# Swapping side chains on a minibinder for RsfS

The target is the bacterial ribosomal silencing factor RsfS.

Target sequence: MQQAEASRERKIDPIDLAVALAAVLDRKKADHIEVLDLRSITILADYFVLASGFARIQIQALCDAALEEGRLIKKKCRSVEGYEDSGWILMDYGDVIVHLLTEESRDYYRLERLWGDAPRVDWQTSPLPVHSEEGSK

Starting minibinder: MKSLKEMSKEELIKFVEEIKKEMEELMKKYGVDDKKVLEEADQAIEGIRKGAGADAAILAVYQRRAFVRKLEELNQ

This is the structural model for those sequences.
Amino acid sequence: MQQAEASRERKIDPIDLAVALAAVLDRKKADHIEVLDLRSITILADYFVLASGFARIQIQALCDAALEEGRLIKKKCRSVEGYEDSGWILMDYGDVIVHLLTEESRDYYRLERLWGDAPRVDWQTSPLPVHSEEGSK
Amino acid sequence: MKSLKEMSKEELIKFVEEIKKEMEELMKKYGVDDKKVLEEADQAIEGIRKGAGADAAILAVYQRRAFVRKLEELNQ
């Protein structure tokens, strides 16, 4: 049982990944955490995870925490953009894209308004992050 | 290539416009109509005009890479 879960390489349901990432960001005190369900709206991604910090150093720390969570559940981040010197860090997990922004940058980009029609996932009442798949992708 | 951080506002806008055009061409190639992706590129251009700088262009590059990957998965 535990061995079978450990051998399921990177095949986590995108919603479970998004929820796990939101949860770790919450533990690390990110603000304005939202998980957007994009599956009926765009082919770009299945989910966005949005979160804010007060400063670049904080969103860097949030990014580091998210990377560690992905490592623990065996889902590797394909790339991280903006980490060094930006008020906006973007993390590509494939079907899930994480946006970490300072509050100032969030006002500029207005991502949640552009995607305002997307249903929100209730990530706080979802099952705890899991390492196994429930029969989807 | 010139670093995105070194580009002027006009250069960044042109850069994102080229990415948007490439995504439009890919949509035509694969028979996909995804207006939200194009709207996000337009939002990046607007952000650059308002002073967002290279961060908006980084988003556009990222969107293109994710979009290409998703199209390839659908075309399998």
């Amino acid at each position: 049982m535990q061995q079978a879960e450990a051998s399921r390489e990177r095949k986590i349901d995108p919603i479970d990944l998004a929820v796990a990432l939101a949860a770790v960001l919450d533990r690390k005190k990110a603000d304005h955490i939202e998980v957007l369900d994009l599956r009926s709206i765009t082919i770009l991604a299945d989910y966005f995870v949005l979160a804010s910090g007060f400063a670049r150093i904080q969103i860097q720390a949030l990014c580091d925490a998210a990377l560690e969570e992905g490592r623990l559940i065996k889902k590797k981040c394909r790339s991280v953009e903006g980490y060094e010197d930006s008020g906006w860090i973007l993390m590509d997990y494939g079907d899930v894209i994480v946006h970490l922004l300072t509050e100032e940058s969030r006002d500029y980009y207005r991502l949640e308004r552009l995607w305002g029609d997307a249903p929100r996932v209730d990530w706080q009442t979802s099952p705890l992050p899991v390492h196994s798949e429930e029969g989807s992708k | 290539m010139k670093s995105l951080k070194e580009m002027s506002k006009e250069e960044l806008i042109k850069f994102v416009e080229e990415i948007k055009k490439e995504m439009e061409e890919l949509m035509k190639k694969y028979g996909v109509d995804d207006k939200k992706v194009l709207e996000e590129a337009d939002q990046a251009i607007e952000g650059i005009r308002k002073g967002a700088g290279a961060d908006a262009a980084i988003l556009a590059v990222y969107q293109r890479r994710a979009f290409v990957r998703k199209l390839e998965e659908l075309n399998q």

All structures and binding outcomes here are a model's predictions, and none comes from an assay.

## A56L/K70R

Each mutant is compared with the reference, the best design so far, initially the starting binder. In its third helix, A56 makes a backbone hydrogen bond to target Y109, while K70 touches target I43 and forms a salt bridge with D95.

A56L/K70R ranks about level, so the reference stays. L56 rests against Y109, and R70 keeps the bridge and adds another to target D46. The extra contact brings no evident net benefit.

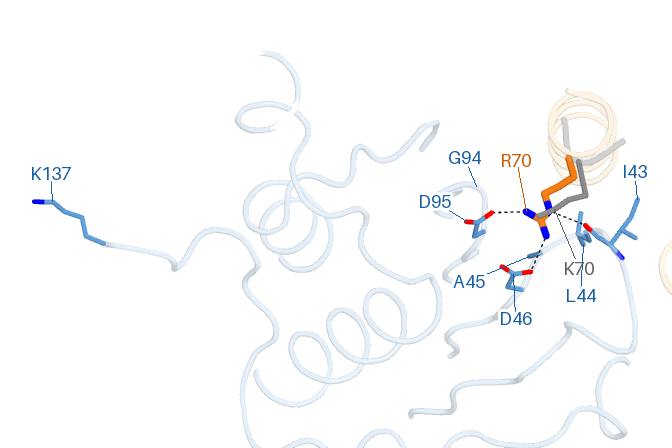
K70R near target I43, D46 and D95, with the old side chain gray, the new one orange and target residues blue. Dashes in these pictures mark polar contacts in a single prediction; some don't hold up in repeat predictions, and the text doesn't count them.

## R65T/R69Y

Both arginines sit in helix 3 and face target strands: R65 pairs with E81, and R69 lies against the like-charged R78.

The mutant ranks worse and is dropped. The model cannot place it reliably, so there are no new contacts to read. Removing two positive charges near an acidic patch may outweigh any relief from repulsion.

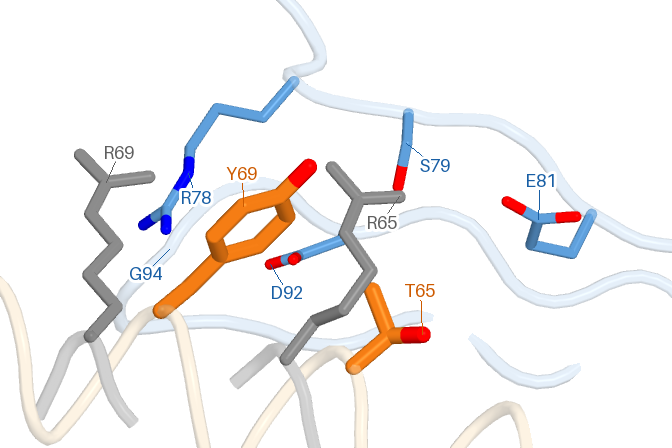
R65T and R69Y near target R78, E81 and D92.

## K36E/Q63A

K36, in helix 2, lies against target I41 and W115 and hydrogen-bonds to the L114 backbone. Q63, in helix 3, touches target L44.

This pair is expected to hurt badly and is discarded, with no dependable pose. Glutamate cannot donate lysine's hydrogen bond and alanine has little reach, so either swap could be responsible.

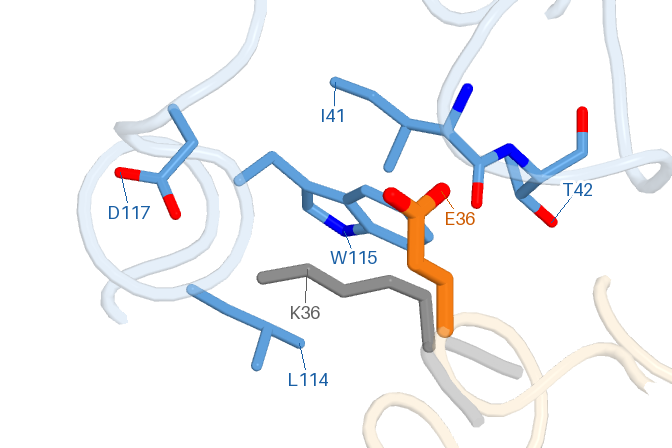
K36E, overlaid on the reference pose, near target I41, L114, W115 and D117.

## A52Y/A66F

A52, in the loop before helix 3, touches target Y109. A66, within that helix, only grazes target L44.

The score is essentially unchanged, and the reference stands. Y52 meets target E104 and Y108, and F66 reaches L90, D92 and I97 on the target's strands. Binder D55 and R69 lose contacts, which may offset the added packing.

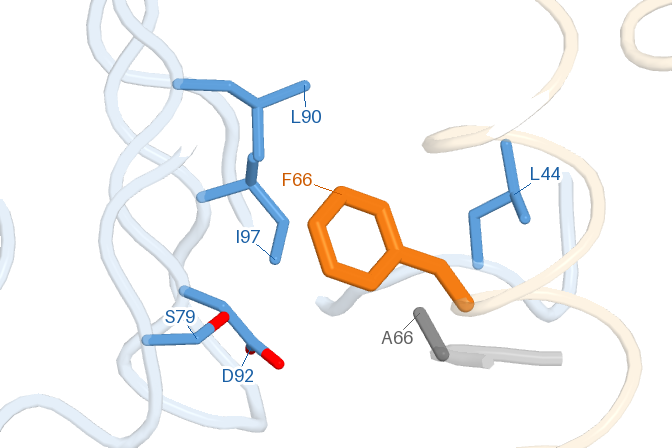
A66F near target L90, D92 and I97.

## A52V/R65Y

These swaps replace the loop alanine beside target Y109 and the arginine paired with target E81.

The mutant is far inferior by the score, lacks a trustworthy pose and is set aside. Position 52 has tolerated tyrosine, so suspicion falls on the lost charge at 65, though branched valine might also strain the loop.

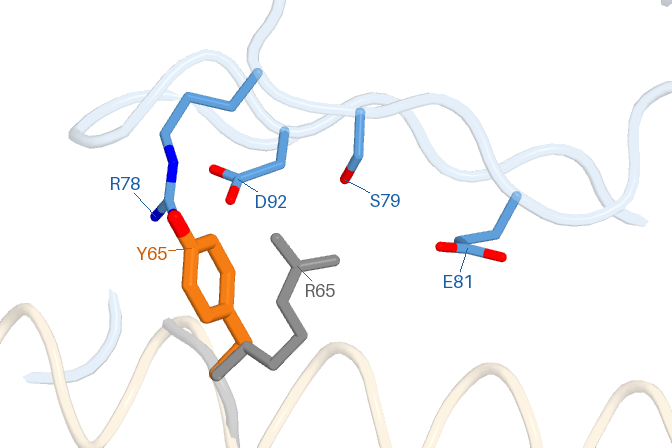
R65Y, overlaid on the reference pose, near target R78, E81 and D92.

## K50L/R65K

K50, in helix 2, makes only glancing contact with target Y108, while R65 has its salt bridge to target E81.

The ranking hardly moves, and neither swap is kept. L50 remains marginal, and K65 merely brushes target S79 and E81. Because the bridge disappears at little apparent cost, positive charge here may matter more than an exact pairing.

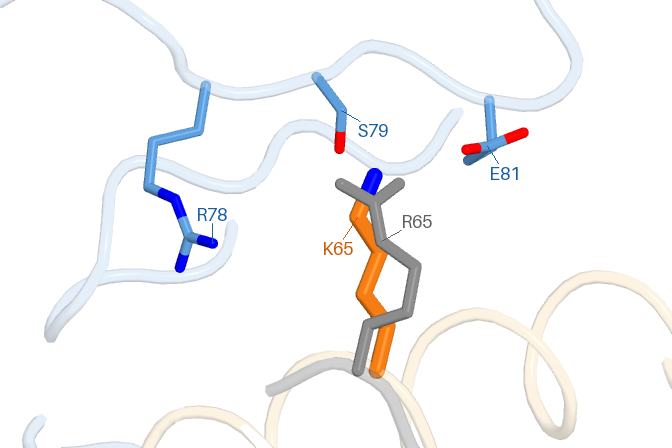
R65K near target R78, S79 and E81.

## D34T/D55Q

D34, in the loop before helix 2, hydrogen-bonds to target T42 and the I43 backbone. D55, in helix 3, hydrogen-bonds to target S86 and touches Y109.

Together the swaps rank far worse and are rejected. No reliable complex emerges. Aspartate is well suited to accepting hydrogen bonds from an exposed loop, and threonine may not reproduce that grip, but the two effects cannot be separated.

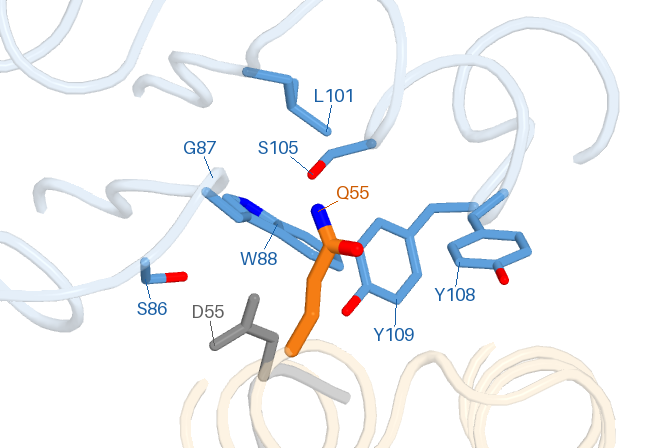
D55Q, overlaid on the reference pose, near target S86, W88 and Y109.

## A56F/Y62P

In helix 3, A56 bonds through its backbone to target Y109, and Y62 leans on target L90.

By the score this is roughly a tie, leaving the reference in place. F56 meets Y109 and P62 touches target E81 and L90, while binder E40, A52 and D55 each lose a contact. Proline usually disrupts helices, so its tolerance is surprising, but it suggests the tyrosine ring is dispensable.

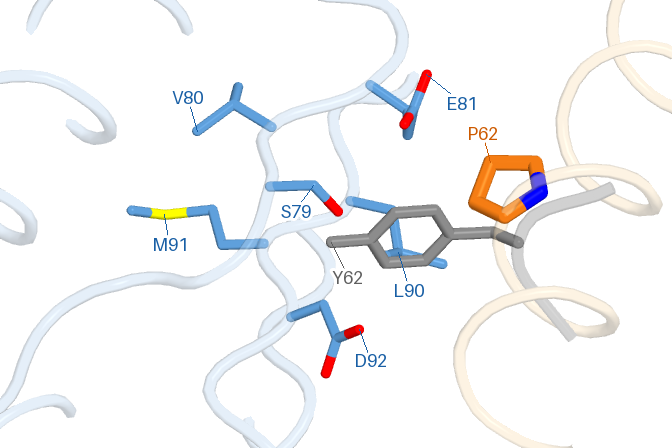
Y62P near target E81 and L90.

## I58R/A66F

I58, in helix 3, rests against target E81, and A66 is scarcely in reach of target L44.

I58R/A66F ranks better and becomes the reference. R58 hydrogen-bonds to target S86 and the W88 backbone, and F66 again covers L90, D92 and I97. The ring plausibly buries exposed hydrophobic surface, but its earlier pairing was neutral, so it cannot take sole credit.

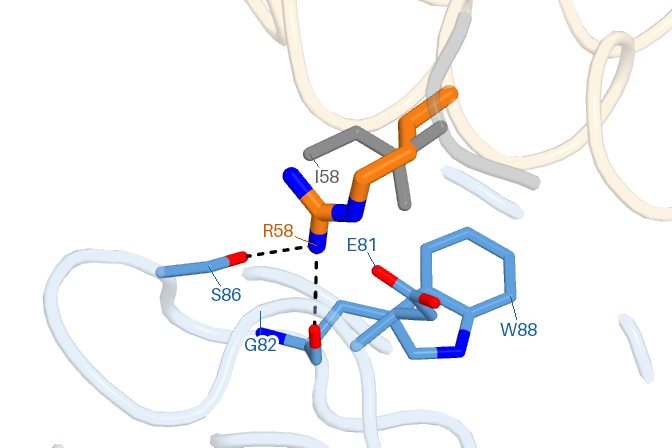
I58R near target E81, S86 and W88.

## Q43F/Y62N

Binder Q43, in helix 2, hydrogen-bonds to the backbone of target Y109. Y62 now touches target E81 and L90 and hydrogen-bonds to E81.

The swaps are expected to help, and both are carried forward. F43 lies against target Y109, R110 and L114, trading a polar bond for packing. The smaller N62 keeps the E81 bond and L90 contact, and may leave room for binder R65, which gains a salt bridge to target D92.

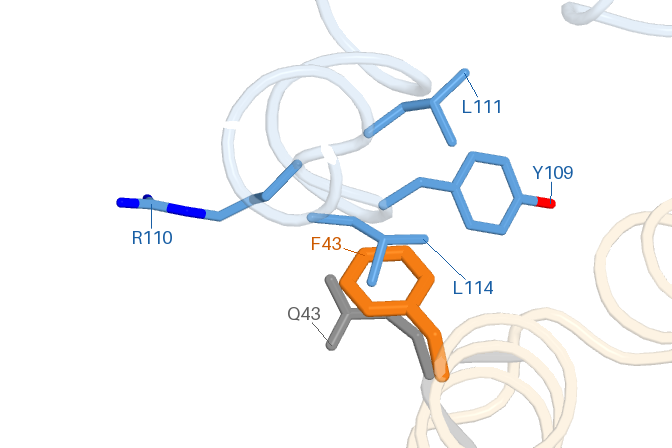
Q43F near target Y109, R110 and L114.

## E40M/A56M

E40, in helix 2, holds a charge against target L114 and W115. A56 by now makes only faint contact with target Y109.

This mutant is superior by the score and takes over as the reference. M40 keeps both contacts and adds target L44, while M56 settles against Y109. Flexible, nonpolar methionine probably suits the hydrophobic patch better than glutamate. Larger residues at 56 brought no net gain earlier, which points tentatively to M40.

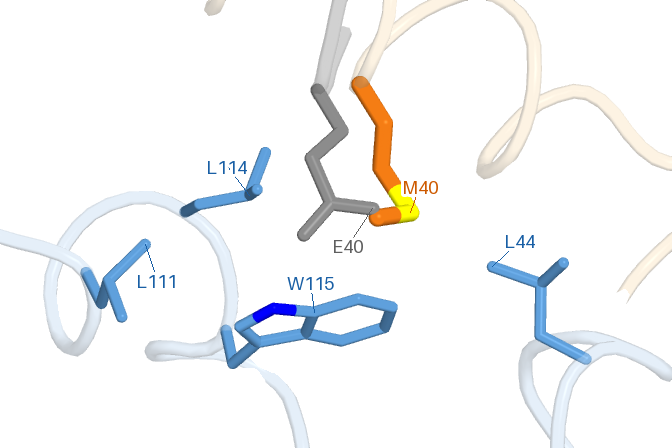
E40M near target L44, L114 and W115.

## F43K/K70G

Binder F43 sits against target L111 and L114. K70 lies along target I43 and L44 and pairs with D95.

The result ranks worse, so the reference holds. K43 only skims L114, G70 hardly reaches I43, and binder M40 and F67 lose touch with L44. Lost packing, the missing salt bridge and glycine's poor helix propensity could all contribute.

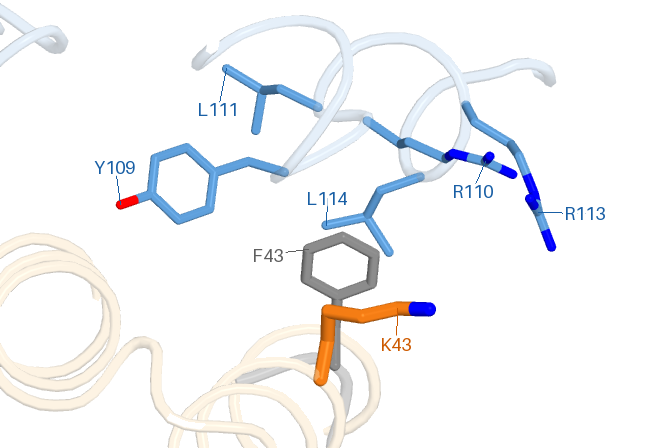
F43K near target R110, L111 and L114.

## D55Y/K70M

D55 now hydrogen-bonds to target Y109, and K70 has both its contacts with the target's I43/L44 loop and its bridge to D95.

A large drop in rank rules this mutant out. Y55 meets target W88 and Y109 without the hydrogen bond. M70 preserves the packing but cannot pair with D95. Arginine was tolerated at 70, unlike the pairs containing glycine or methionine, which suggests the charge matters, though Y55 may share the blame.

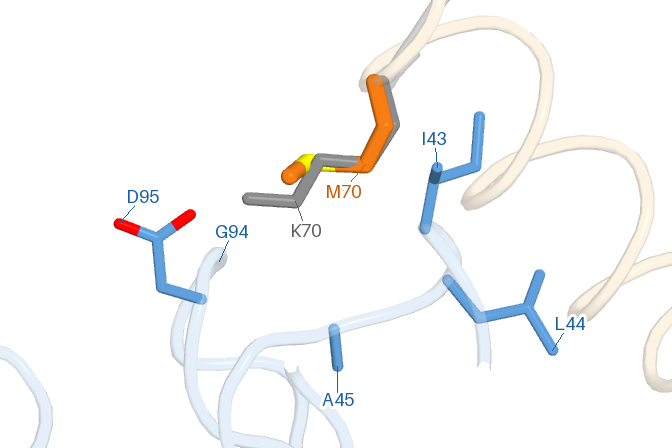
K70M near target I43, L44 and D95.

## D34V/M40F

D34 holds target T42 and the I43 backbone through hydrogen bonds, while M40 touches target L44, L114 and W115.

The mutant is far inferior by the score and goes no further. F40 keeps methionine's partners, but V34 has no lasting contact with the target. Both mutants lacking D34 fare very poorly, implicating its hydrogen bonds, although crowding by F40 remains possible.

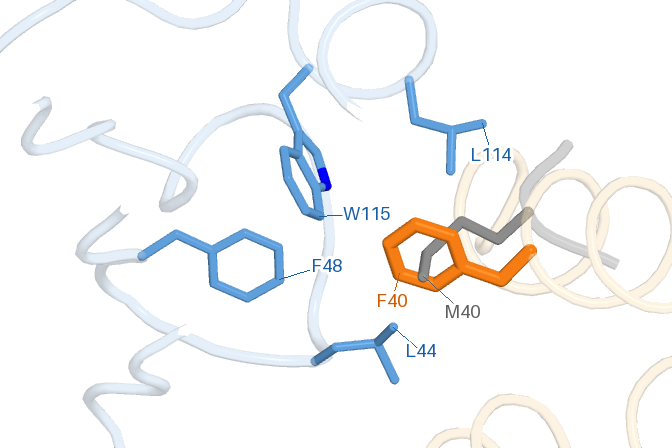
M40F near target L44, L114 and W115.

## V37D/R65Y

V37, in helix 2, touches target L44. R65 forms salt bridges with target E81 and D92.

These swaps are expected to hurt greatly, and neither is adopted. D37 gains a hydrogen bond to target T42 but puts a charge beside hydrophobic L44. Y65 loses both bridges and only grazes D92. Either could be costly, and every mutant with an uncharged residue at 65 has ranked worse.

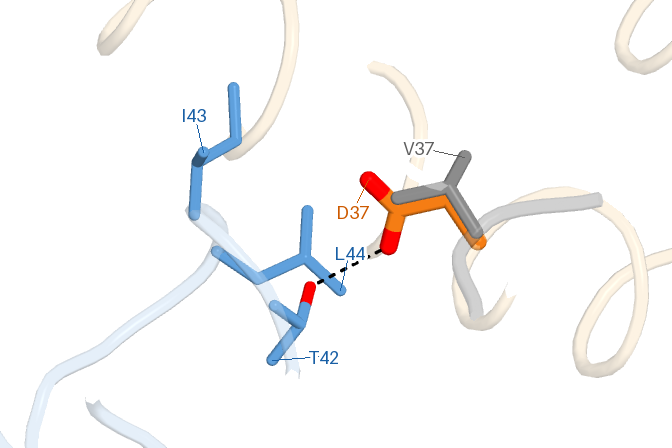
V37D near target T42, I43 and L44.

## E39I/N62F

E39, in helix 2, is at the edge of contact with target L114. N62 hydrogen-bonds to target E81 and touches L90.

The reference survives, as the mutant ranks worse. I39 stays peripheral. F62 touches E81 and L90 without the hydrogen bond, and binder R65 loses its bridge to target D92. That bridge appeared when tyrosine gave way to asparagine, so a ring at 62 may obstruct it.

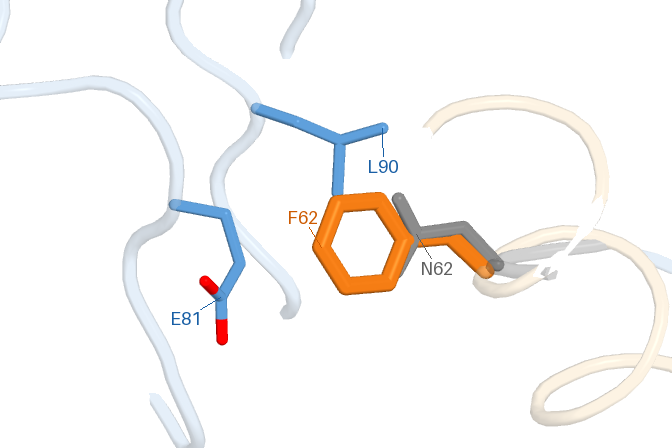
N62F near target E81 and L90.

## M40L/D55K

M40 spans target L44, L114 and W115, and D55 hydrogen-bonds to target Y109.

The score shows no real difference, and the reference is retained. L40 keeps L114 and W115 but loses L44. K55 pairs with target D85, hydrogen-bonds to S86 and touches Y109. Position 55 apparently accepts either charge when polar partners are within reach.

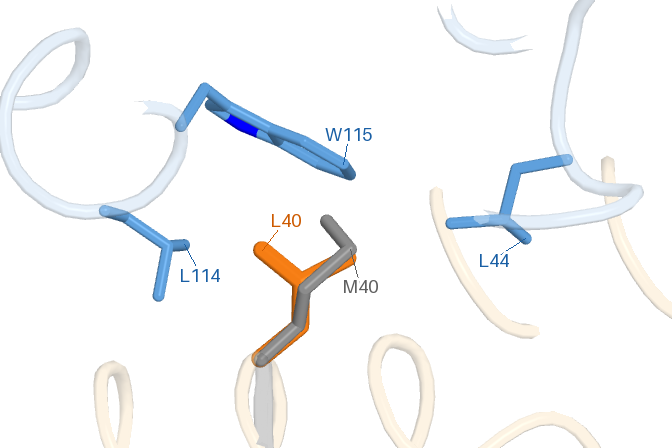
M40L near target L44, L114 and W115.

## R58D/Q63Y

In helix 3, R58 now only brushes target E81 and G82, and Q63 touches target L44.

The mutant ranks better and becomes the reference. D58 makes no persistent target contact. Y63 nestles among target L44, F48, H99 and W115, hydrogen-bonding to the last two, while binder M40 gives up L44 and W115. Tyrosine offers both a ring for hydrophobic neighbors and a hydroxyl for polar ones, making it the likelier contributor, though it is not tested alone.

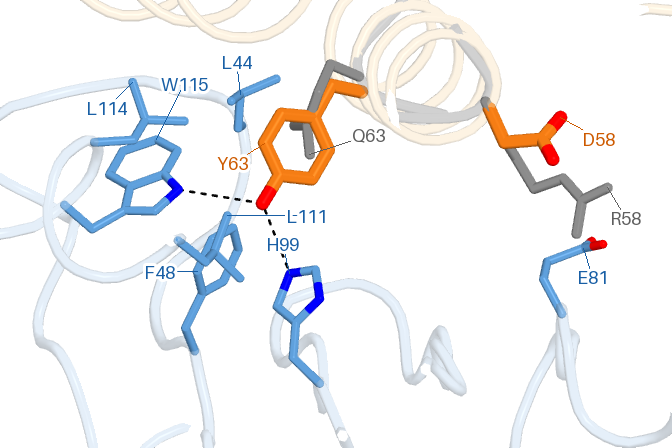
R58D and Q63Y near target L44, F48, E81, H99 and W115.

## The resulting design

The best design overall carries E40M/Q43F/A56M/I58D/Y62N/Q63Y/A66F. It ranks far better than the start, and its interface is predicted with confidence.

Final sequence: MKSLKEMSKEELIKFVEEIKKEMEELMKKYGVDDKKVLEMADFAIEGIRKGAGADMADLAVNYRRFFVRKLEELNQ

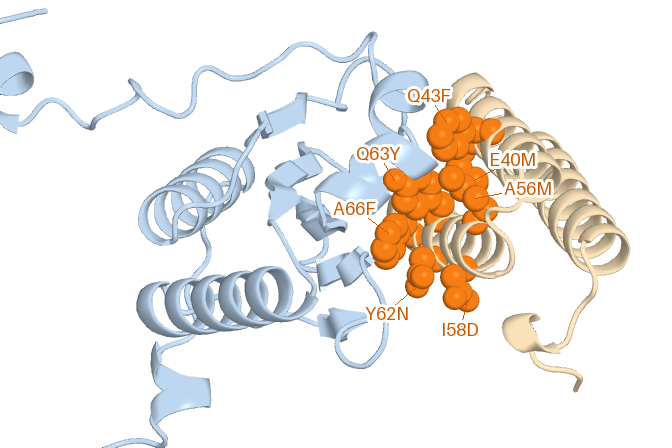
The final complex, with the target pale blue, the binder pale orange and side chains that differ from the start as orange spheres.

## What RsfS wants from a binder

The predictions favor a hydrophobic center held by polar anchors, although paired swaps leave individual contributions uncertain. On the binder, they favor tyrosine at 63 among target L44, F48, H99 and W115, phenylalanine at 66 over target L90 and I97, and phenylalanine at 43 against target L111 and L114. Methionine or leucine suits position 40. Binder V37, M56, L59 and F67 supply further nonpolar contact.

Around that center, the model prefers binder D34 bonding to the target's T42/I43 loop and K36 reaching the target's L114 backbone and D117. It also favors positive side chains at 65, facing target E81 and D92, and at 70, facing target D95. A small polar residue suits 62, while 55 tolerates aspartate or lysine, and 58 seems to need no direct contact.

The predictions argue against removing D34, reversing the charge at 36, neutralizing 65 or 70, placing charge at 37 or 43, shrinking 63 to alanine, or putting phenylalanine at 62. Added contacts, such as those of R70 or D37, do not by themselves mean better predicted binding.